The nanobody covers a patch of the ClpS core domain-containing adaptor protein from Amycolatopsis where a helix rich in charged residues lies beside an exposed β-strand edge.

Target: MEAERHWAVVVHNDDANTHAGVAYVVGRVFGLPVDRGFEFADDVHESGSSVLTWCSTQDTAEDLVARLQVHGLHATVGIPS

Starting nanobody: QVQLQESGGGLVQAGGSLRLSCAAAGRTSSIKRIGWFRQAPGKEREFVGTMSWRSGRTYYADSVKGRFIISRDNAKNTVYLQMNSLKPEDTAVYYCAASDAYLDPEESFRYWGQGTQVTVSS

In silico complex, binder last:
């Protein structure tokens, strides 16, 4: 049995958002502590993208992606390769 | 995927110390956070503490704050739980868990070890 598939909420680096802007949005939308928000923002910038969270259903992941997109972040639903 | 293996459990007298280890293997570059949890007989699993993989920032449950210390070695693949001033109520199976995401609702720690028994005698 291979690894179980889960639905990822992935945030992608872009030229429009600063590290602080990304951290602020994830803090406001999801309640991350400030330091963890900056760690996430650094990872997105350094890696090009990073997983914010995993969801058990595609619908939940799409809802979270939409909330991120309303705040101006580039986000998608991903499946681990 | 990430595999976790705890070690270092045992029997210790109240007031004593014990250090648990959690060895991580597999896709360890994907780890964002490590957590320690424990479960005493007949009770629900309870949060002990967590460490951010990148920054090393830690957070502890009130019941262990000041007595337990989470640390990581320079190789970045082994995490420790130093338990000091142990009390009989610390008796439990201790689990390490890992998350490959930054937002961790209670059910989203995806990777778990099999646990190691810690028994504190009075």
């Amino acid at each position: 049995m291979e690894a179980e598939r889960h639905w990822a909420v992935v945030v992608h680096n872009d030229d429009a958002n600063t590290h602080a802007g990304v951290a602020y949005v994830v803090g406001r939308v999801f309640g991350l502590p400030v330091d963890r928000g900056f760690e996430f923002a650094d990872d997105v910038h350094e890696s090009g993208s990073s997983v914010l969270t995993w969801c058990s259903t595609q619908d939940t992941a799409e809802d979270l992606v939409a909330r991120l997109q309303v705040h101006g972040l580039h986000a998608t639903v991903g499946i681990p390769s | 995927q990430v595999q976790l293996q705890e070690s270092g459990g045992g029997l210790v007298q109240a007031g004593g110390s014990l250090r648990l280890s959690c060895a991580a293997a597999g896709r360890t570059s994907s780890i964002k956070r490590i957590g320690w949890f424990r479960q005493a007989p007949g009770k629900e699993r309870e949060f002990v503490g967590t460490m951010s993989w990148r920054s090393g920032r830690t957070y502890y449950a009130d019941s262990v704050k000041g007595r337990f210390i989470i640390s990581r070695d320079n190789a970045k693949n082994t995490v420790y739980l130093q338990m000091n001033s142990l009390k009989p109520e610390d008796t439990a199976v201790y689990y390490c868990a890992a998350s490959d995401a930054y937002l961790d609702p209670e059910e989203s720690f995806r990777y778990w070890g099999q646990g190691t028994q810690v028994t504190v005698s009075s």

Numbering is sequential along each chain, not by an antibody scheme. Every structure and outcome here is computed, and nothing has been measured in an assay.

At the start, CDR3 residues Y102 and L103 form backbone hydrogen bonds with the target's strand at L52, while CDR1 and CDR2 face the helix carrying target R36, E39 and D43. Each variant mutates the nanobody and is compared with the incumbent, the best design so far.

S55→N/L103→R is predicted to improve binding and becomes the incumbent. In CDR2, position 55 loses its hydrogen bond to target E39, though neighbouring R54 gains contact with target E39 and D42. R103 keeps the backbone pairing and touches target F30, but gives up leucine's contacts with target L32 and T53. These changes do not clearly explain the gain, although arginine may suit a generally acidic surface.

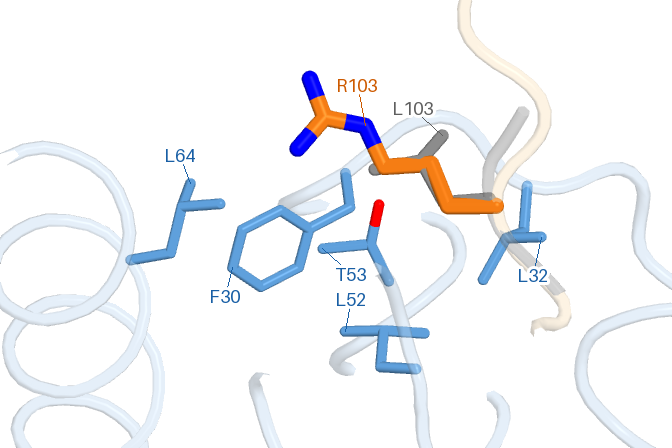
L103→R beside target F30, L32, L52 and T53, with the old side chain gray, the new one orange and target residues blue. Each close-up shows one of several predicted models, with close polar atoms joined by dashes; a bond that most other predictions lack is treated as absent in the text.

With N55→R/Y102→W, the modelled interface deteriorates. N55 only grazed target E39, whereas Y102 lay against target R36, E39, F40 and D43, hydrogen bonding to the last. The variant cannot be placed reliably, and the two mutations cannot be judged separately.

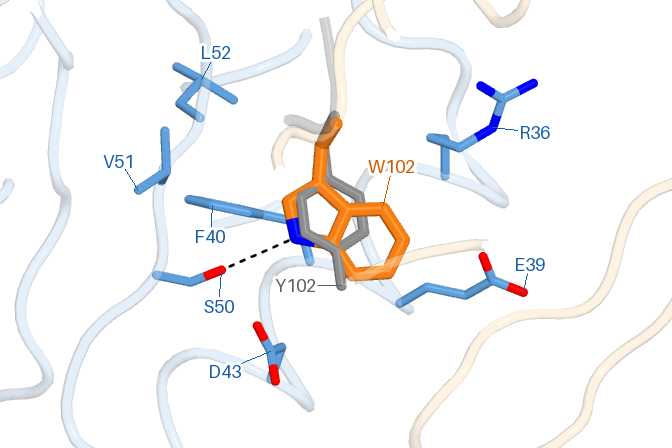
Y102→W among target R36, E39, F40 and D43.

R33→L/Y102→W is predicted to stabilize the complex greatly and is carried forward. In CDR1, R33 sat close to the like charge of target R36; leucine rests against that residue instead, plausibly relieving repulsion. W102 keeps the backbone bonds, adds side-chain contact with target L52, and hydrogen bonds to target S50 in place of D43. CDR2 gains hydrogen bonds to target D35 and E39, while nanobody K32 loses its salt bridge to target D43. The credit belongs to the pair.

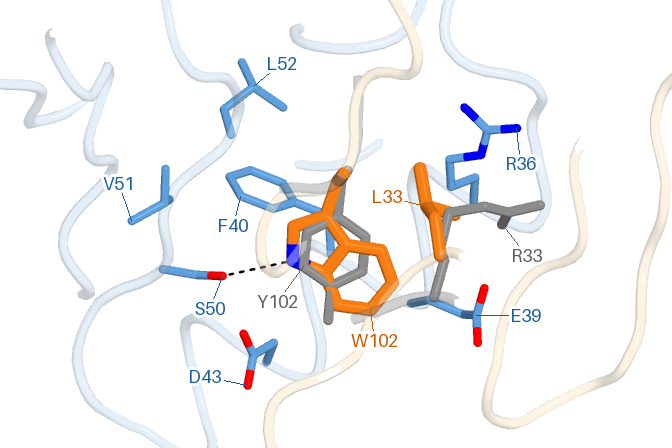
R33→L and Y102→W with target R36, F40, S50 and L52.

R110→W, late in CDR3, is expected to give a much weaker binder. The arginine lay against target W54, and no dependable pose emerges with tryptophan. A rigid indole may be too bulky here.

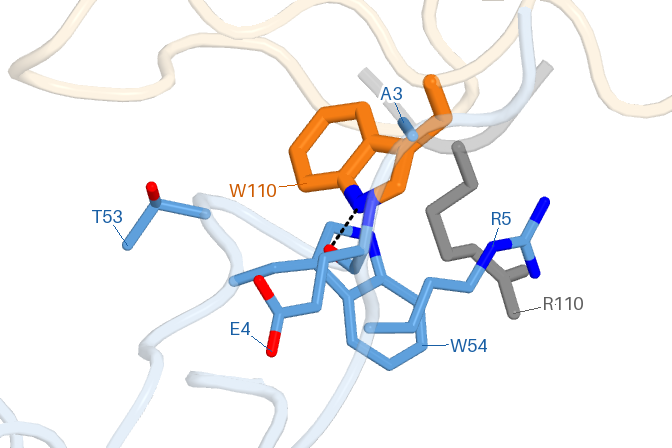
R110→W near target R5, T53 and W54.

L33→F/R54→K is predicted to impair binding severely, leaving the binding mode uncertain. R54 in CDR2 only brushed target E39, and lysine preserves its charge. Suspicion therefore falls on a phenyl ring crowding target R36 where leucine fitted, though neither mutation is isolated.

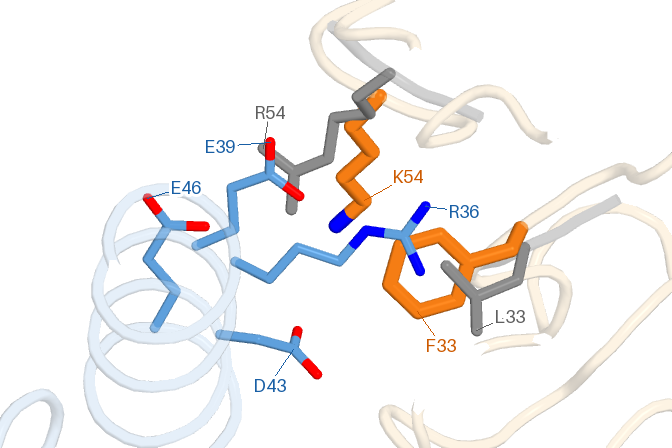
L33→F and R54→K near target R36, E39, D43 and E46.

The modelled interface deteriorates sharply with K32→W/L33→D. K32 had little contact with target D43, while L33 leaned on target R36. Aspartate might seem a natural partner for that arginine, but no credible complex results. Lost nonpolar contact or the added bulk in CDR1 could be responsible.

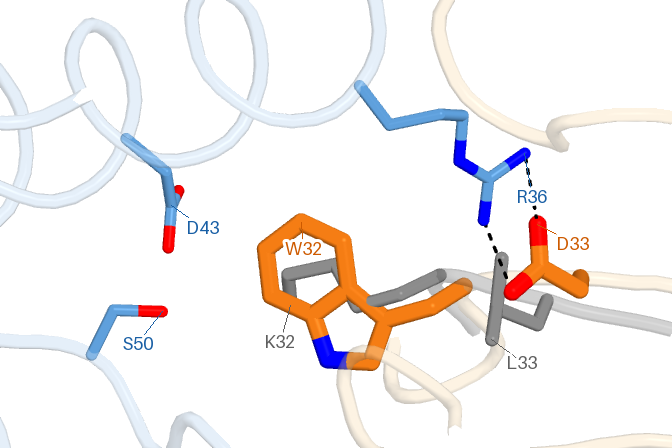
K32→W and L33→D near target R36 and D43.

D100→A/D104→V is predicted to destabilize the complex strongly, and the nanobody has no settled position. In CDR3, D100 hydrogen bonded to target W54 and D104 formed a salt bridge with target R36. Neither nonpolar replacement can do the same, which probably matters.

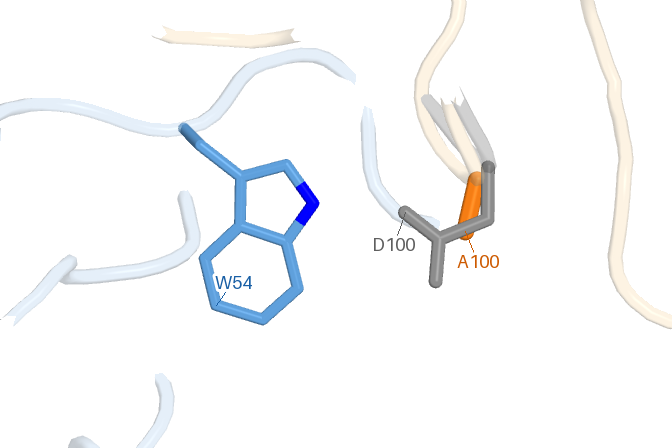
D100→A beside target W54.

N55→H/W102→Y is expected to be a far weaker binder, with no trustworthy pose. N55 hydrogen bonded to target E39, and W102 reached from the helix across to target S50 and L52. Tyrosine served in earlier designs but may fill this space less well; histidine could also be at fault.

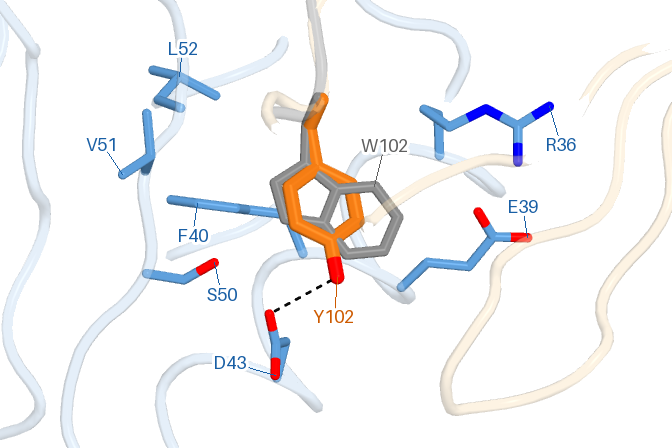
W102→Y among target E39, F40, S50 and L52.

For L33→I/W102→F, binding is predicted to be heavily impaired, and the docking is unresolved. Phenylalanine lacks the indole NH that can donate to target S50, and isoleucine branches closer to the backbone than the leucine that met target R36. Hydrophobicity alone seems insufficient for this pair.

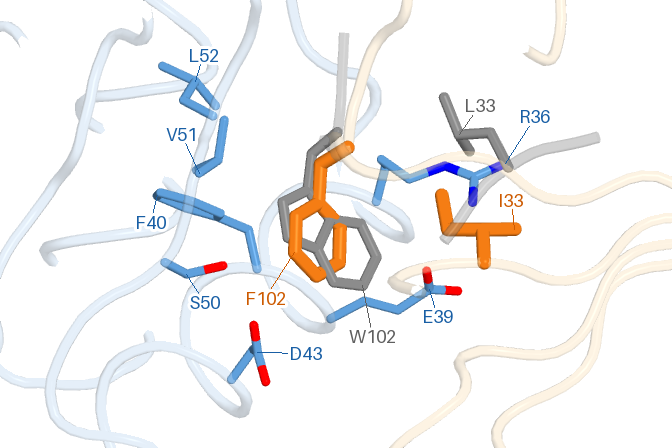
L33→I and W102→F with target R36, F40, S50 and L52.

E107→Y makes the modelled interface deteriorate badly. This CDR3 glutamate touched target C55 and hydrogen bonded to S56 at the strand's end. The variant's placement is doubtful, but a large ring is probably a poor substitute for that carboxylate.

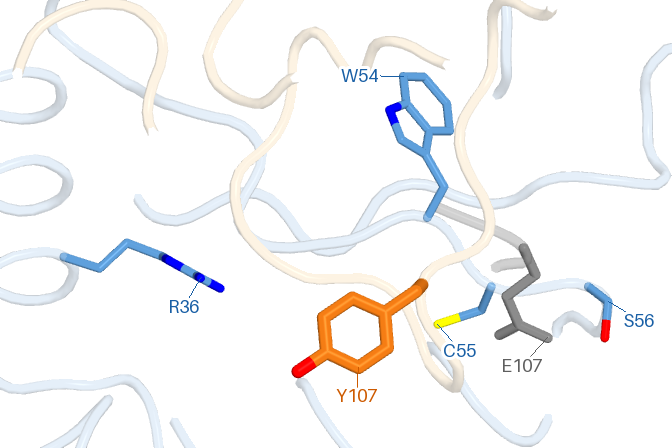
E107→Y, overlaid on the incumbent's pose, near target W54, C55 and S56.

S52→H/R57→N is predicted to destabilize the complex markedly, leaving no convincing arrangement. Both CDR2 residues engaged acids on the target helix: S52 hydrogen bonded to E39, and R57 formed a salt bridge with D35. Asparagine removes the charge, and histidine may not fit where serine did.

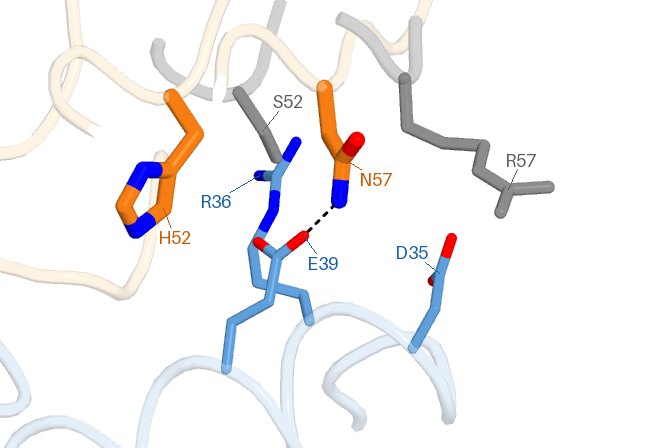
S52→H and R57→N facing target D35, R36 and E39.

R110→V is expected to make a much weaker binder, and its orientation cannot be established. Short, β-branched valine may fail to reach across target W54 as arginine's long aliphatic stem could.

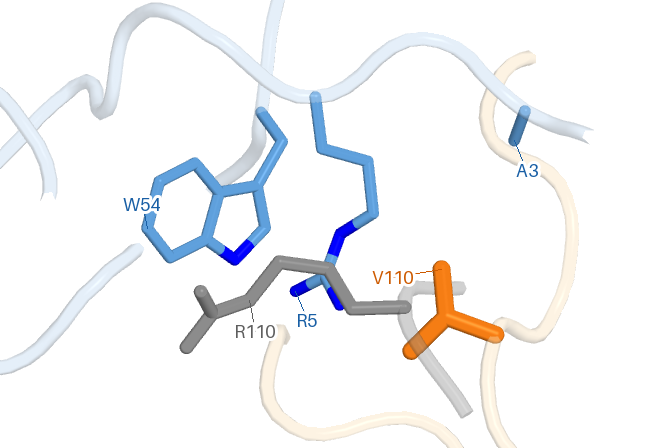
R110→V near target R5 and W54.

S108→D is predicted to impair binding greatly. The CDR3 serine nestled against target W54 and hydrogen bonded to its backbone. There is no reliable structure to inspect, but aspartate is larger, charged and unable to donate a side-chain hydrogen bond, any of which could disrupt so close a fit.

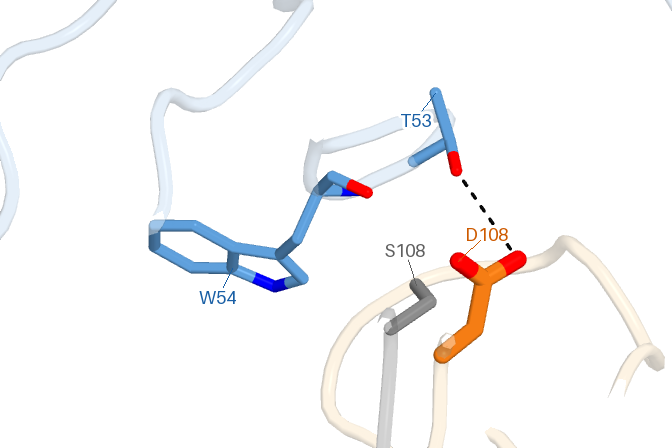
S108→D beside target T53 and W54.

With T50→E/D100→I, the modelled interface deteriorates drastically and no clear pose survives. T50 in CDR2 made only glancing contact with target R36, and offering it a glutamate brings no evident benefit. D100 again loses its hydrogen bond to target W54, a plausible shared cause with the earlier alanine variant, though both carried another mutation.

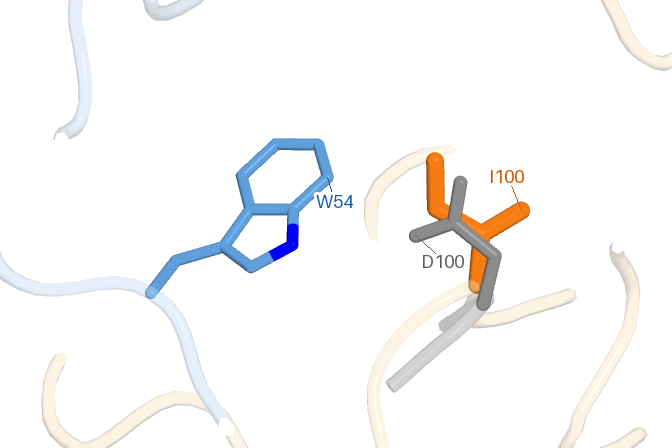
D100→I beside target W54.

R110→L is predicted to stabilize the complex and becomes the new incumbent. Leucine keeps the contact with target W54 and adds one with target H6, while nanobody W102 settles against target R36. The charge is thus dispensable in the model. Longer than valine and slimmer than tryptophan, leucine appears to have the shape these aromatic rings accommodate.

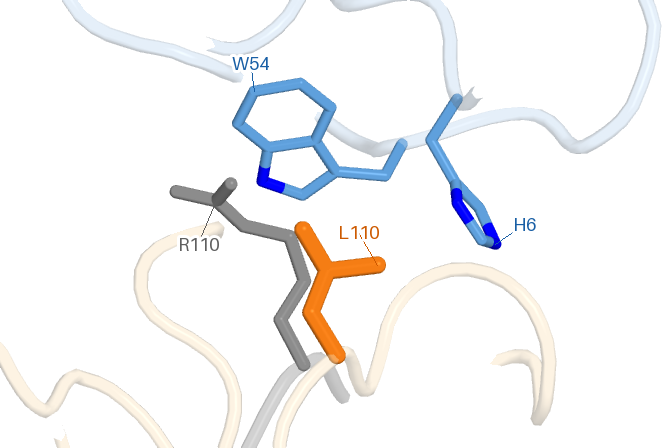
R110→L against target H6 and W54.

N55→R, now alone, is expected to yield a far weaker binder. The asparagine's hydrogen bond to target E39 gives way to simple contact, plus salt bridges with target D42 and E46. Nanobody K32 and R54 gain salt bridges too. However, W102 loses its backbone hydrogen bond to target R36, R103 its side-chain contact with target L52, and E107 its contact with target C55. The new ion pairs may come at the cost of seating CDR3.

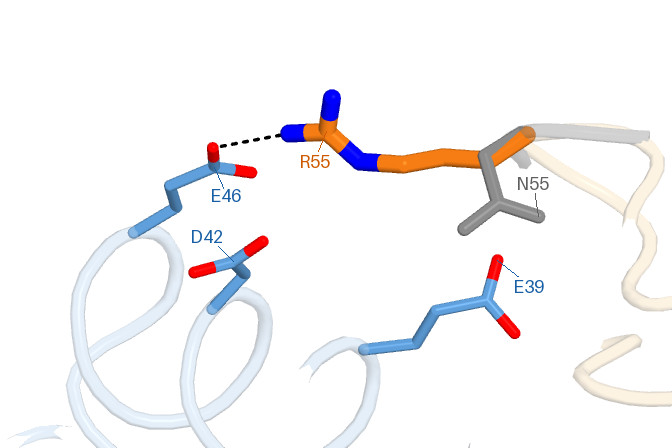
N55→R near target E39, D42 and E46, with the old binder overlaid on the new pose.

Y59→K is predicted to impair binding substantially, and the complex becomes ill defined. The CDR2 tyrosine rested against target P33, a favourable pairing of aromatic ring and proline that a flexible lysine probably cannot reproduce.

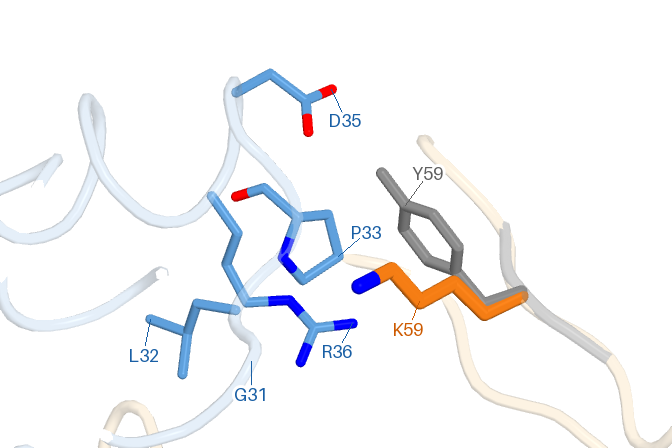
Y59→K, overlaid on the incumbent's pose, near target P33, D35 and R36.

The modelled interface deteriorates steeply with S108→V, which finds no secure placement. Serine hydrogen bonded to target T53 and the backbone of W54; valine has no hydroxyl and adds bulk. Together with the aspartate result, this suggests a need for a small hydrogen-bond donor.

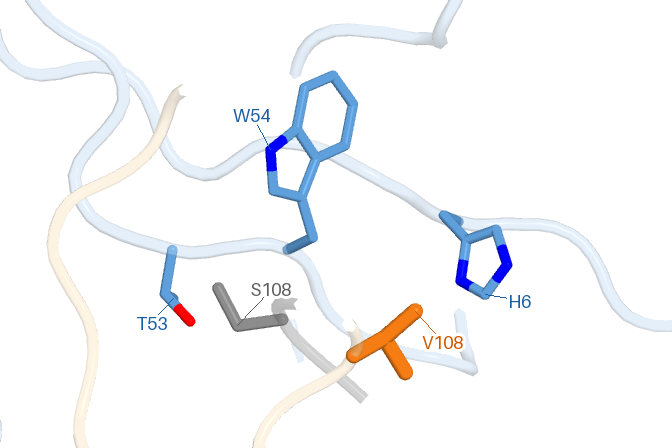
S108→V near target H6, T53 and W54.

The best design overall carries R33→L/S55→N/Y102→W/L103→R/R110→L. It has a confidently modelled interface and is expected to be a much stronger binder than the start.

Final nanobody: QVQLQESGGGLVQAGGSLRLSCAAAGRTSSIKLIGWFRQAPGKEREFVGTMSWRNGRTYYADSVKGRFIISRDNAKNTVYLQMNSLKPEDTAVYYCAASDAWRDPEESFLYWGQGTQVTVSS

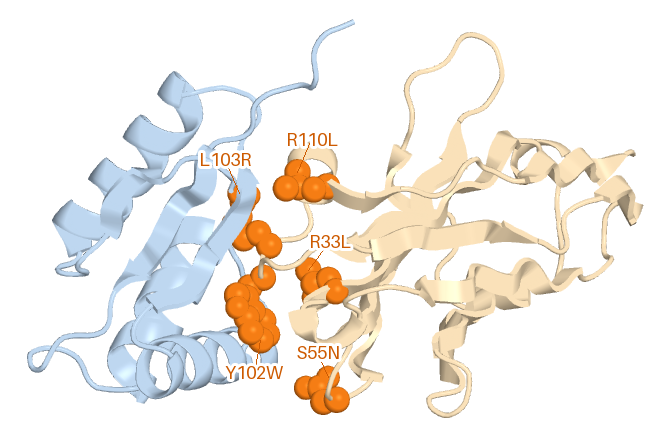
The final complex, with the target pale blue, the nanobody pale orange and the side chains that differ from the start as orange spheres.

The predictions favor a CDR3 that pairs its backbone with target L52 through positions 102 and 103, with tryptophan at 102 spanning helix and strand and arginine at 103 lying over target F30 and L32. Around target W54, they favor aspartate at 100, serine at 108 and a medium-sized aliphatic leucine at 110, with glutamate at 107 reaching target S56.

Along the helix, the favored partners are L33 and D104 for target R36, the small polar S52 and N55 for target E39, and R57 for target D35; aromatic Y59 covers nearby target P33. Several of these preferences rest on paired mutations and remain tentative. The predictions argue against positive charge at 33, smaller rings at 102, loss of the hydroxyl at 108, bulky or short side chains at 110, and extra salt bridges from 55 that appear to unsettle CDR3.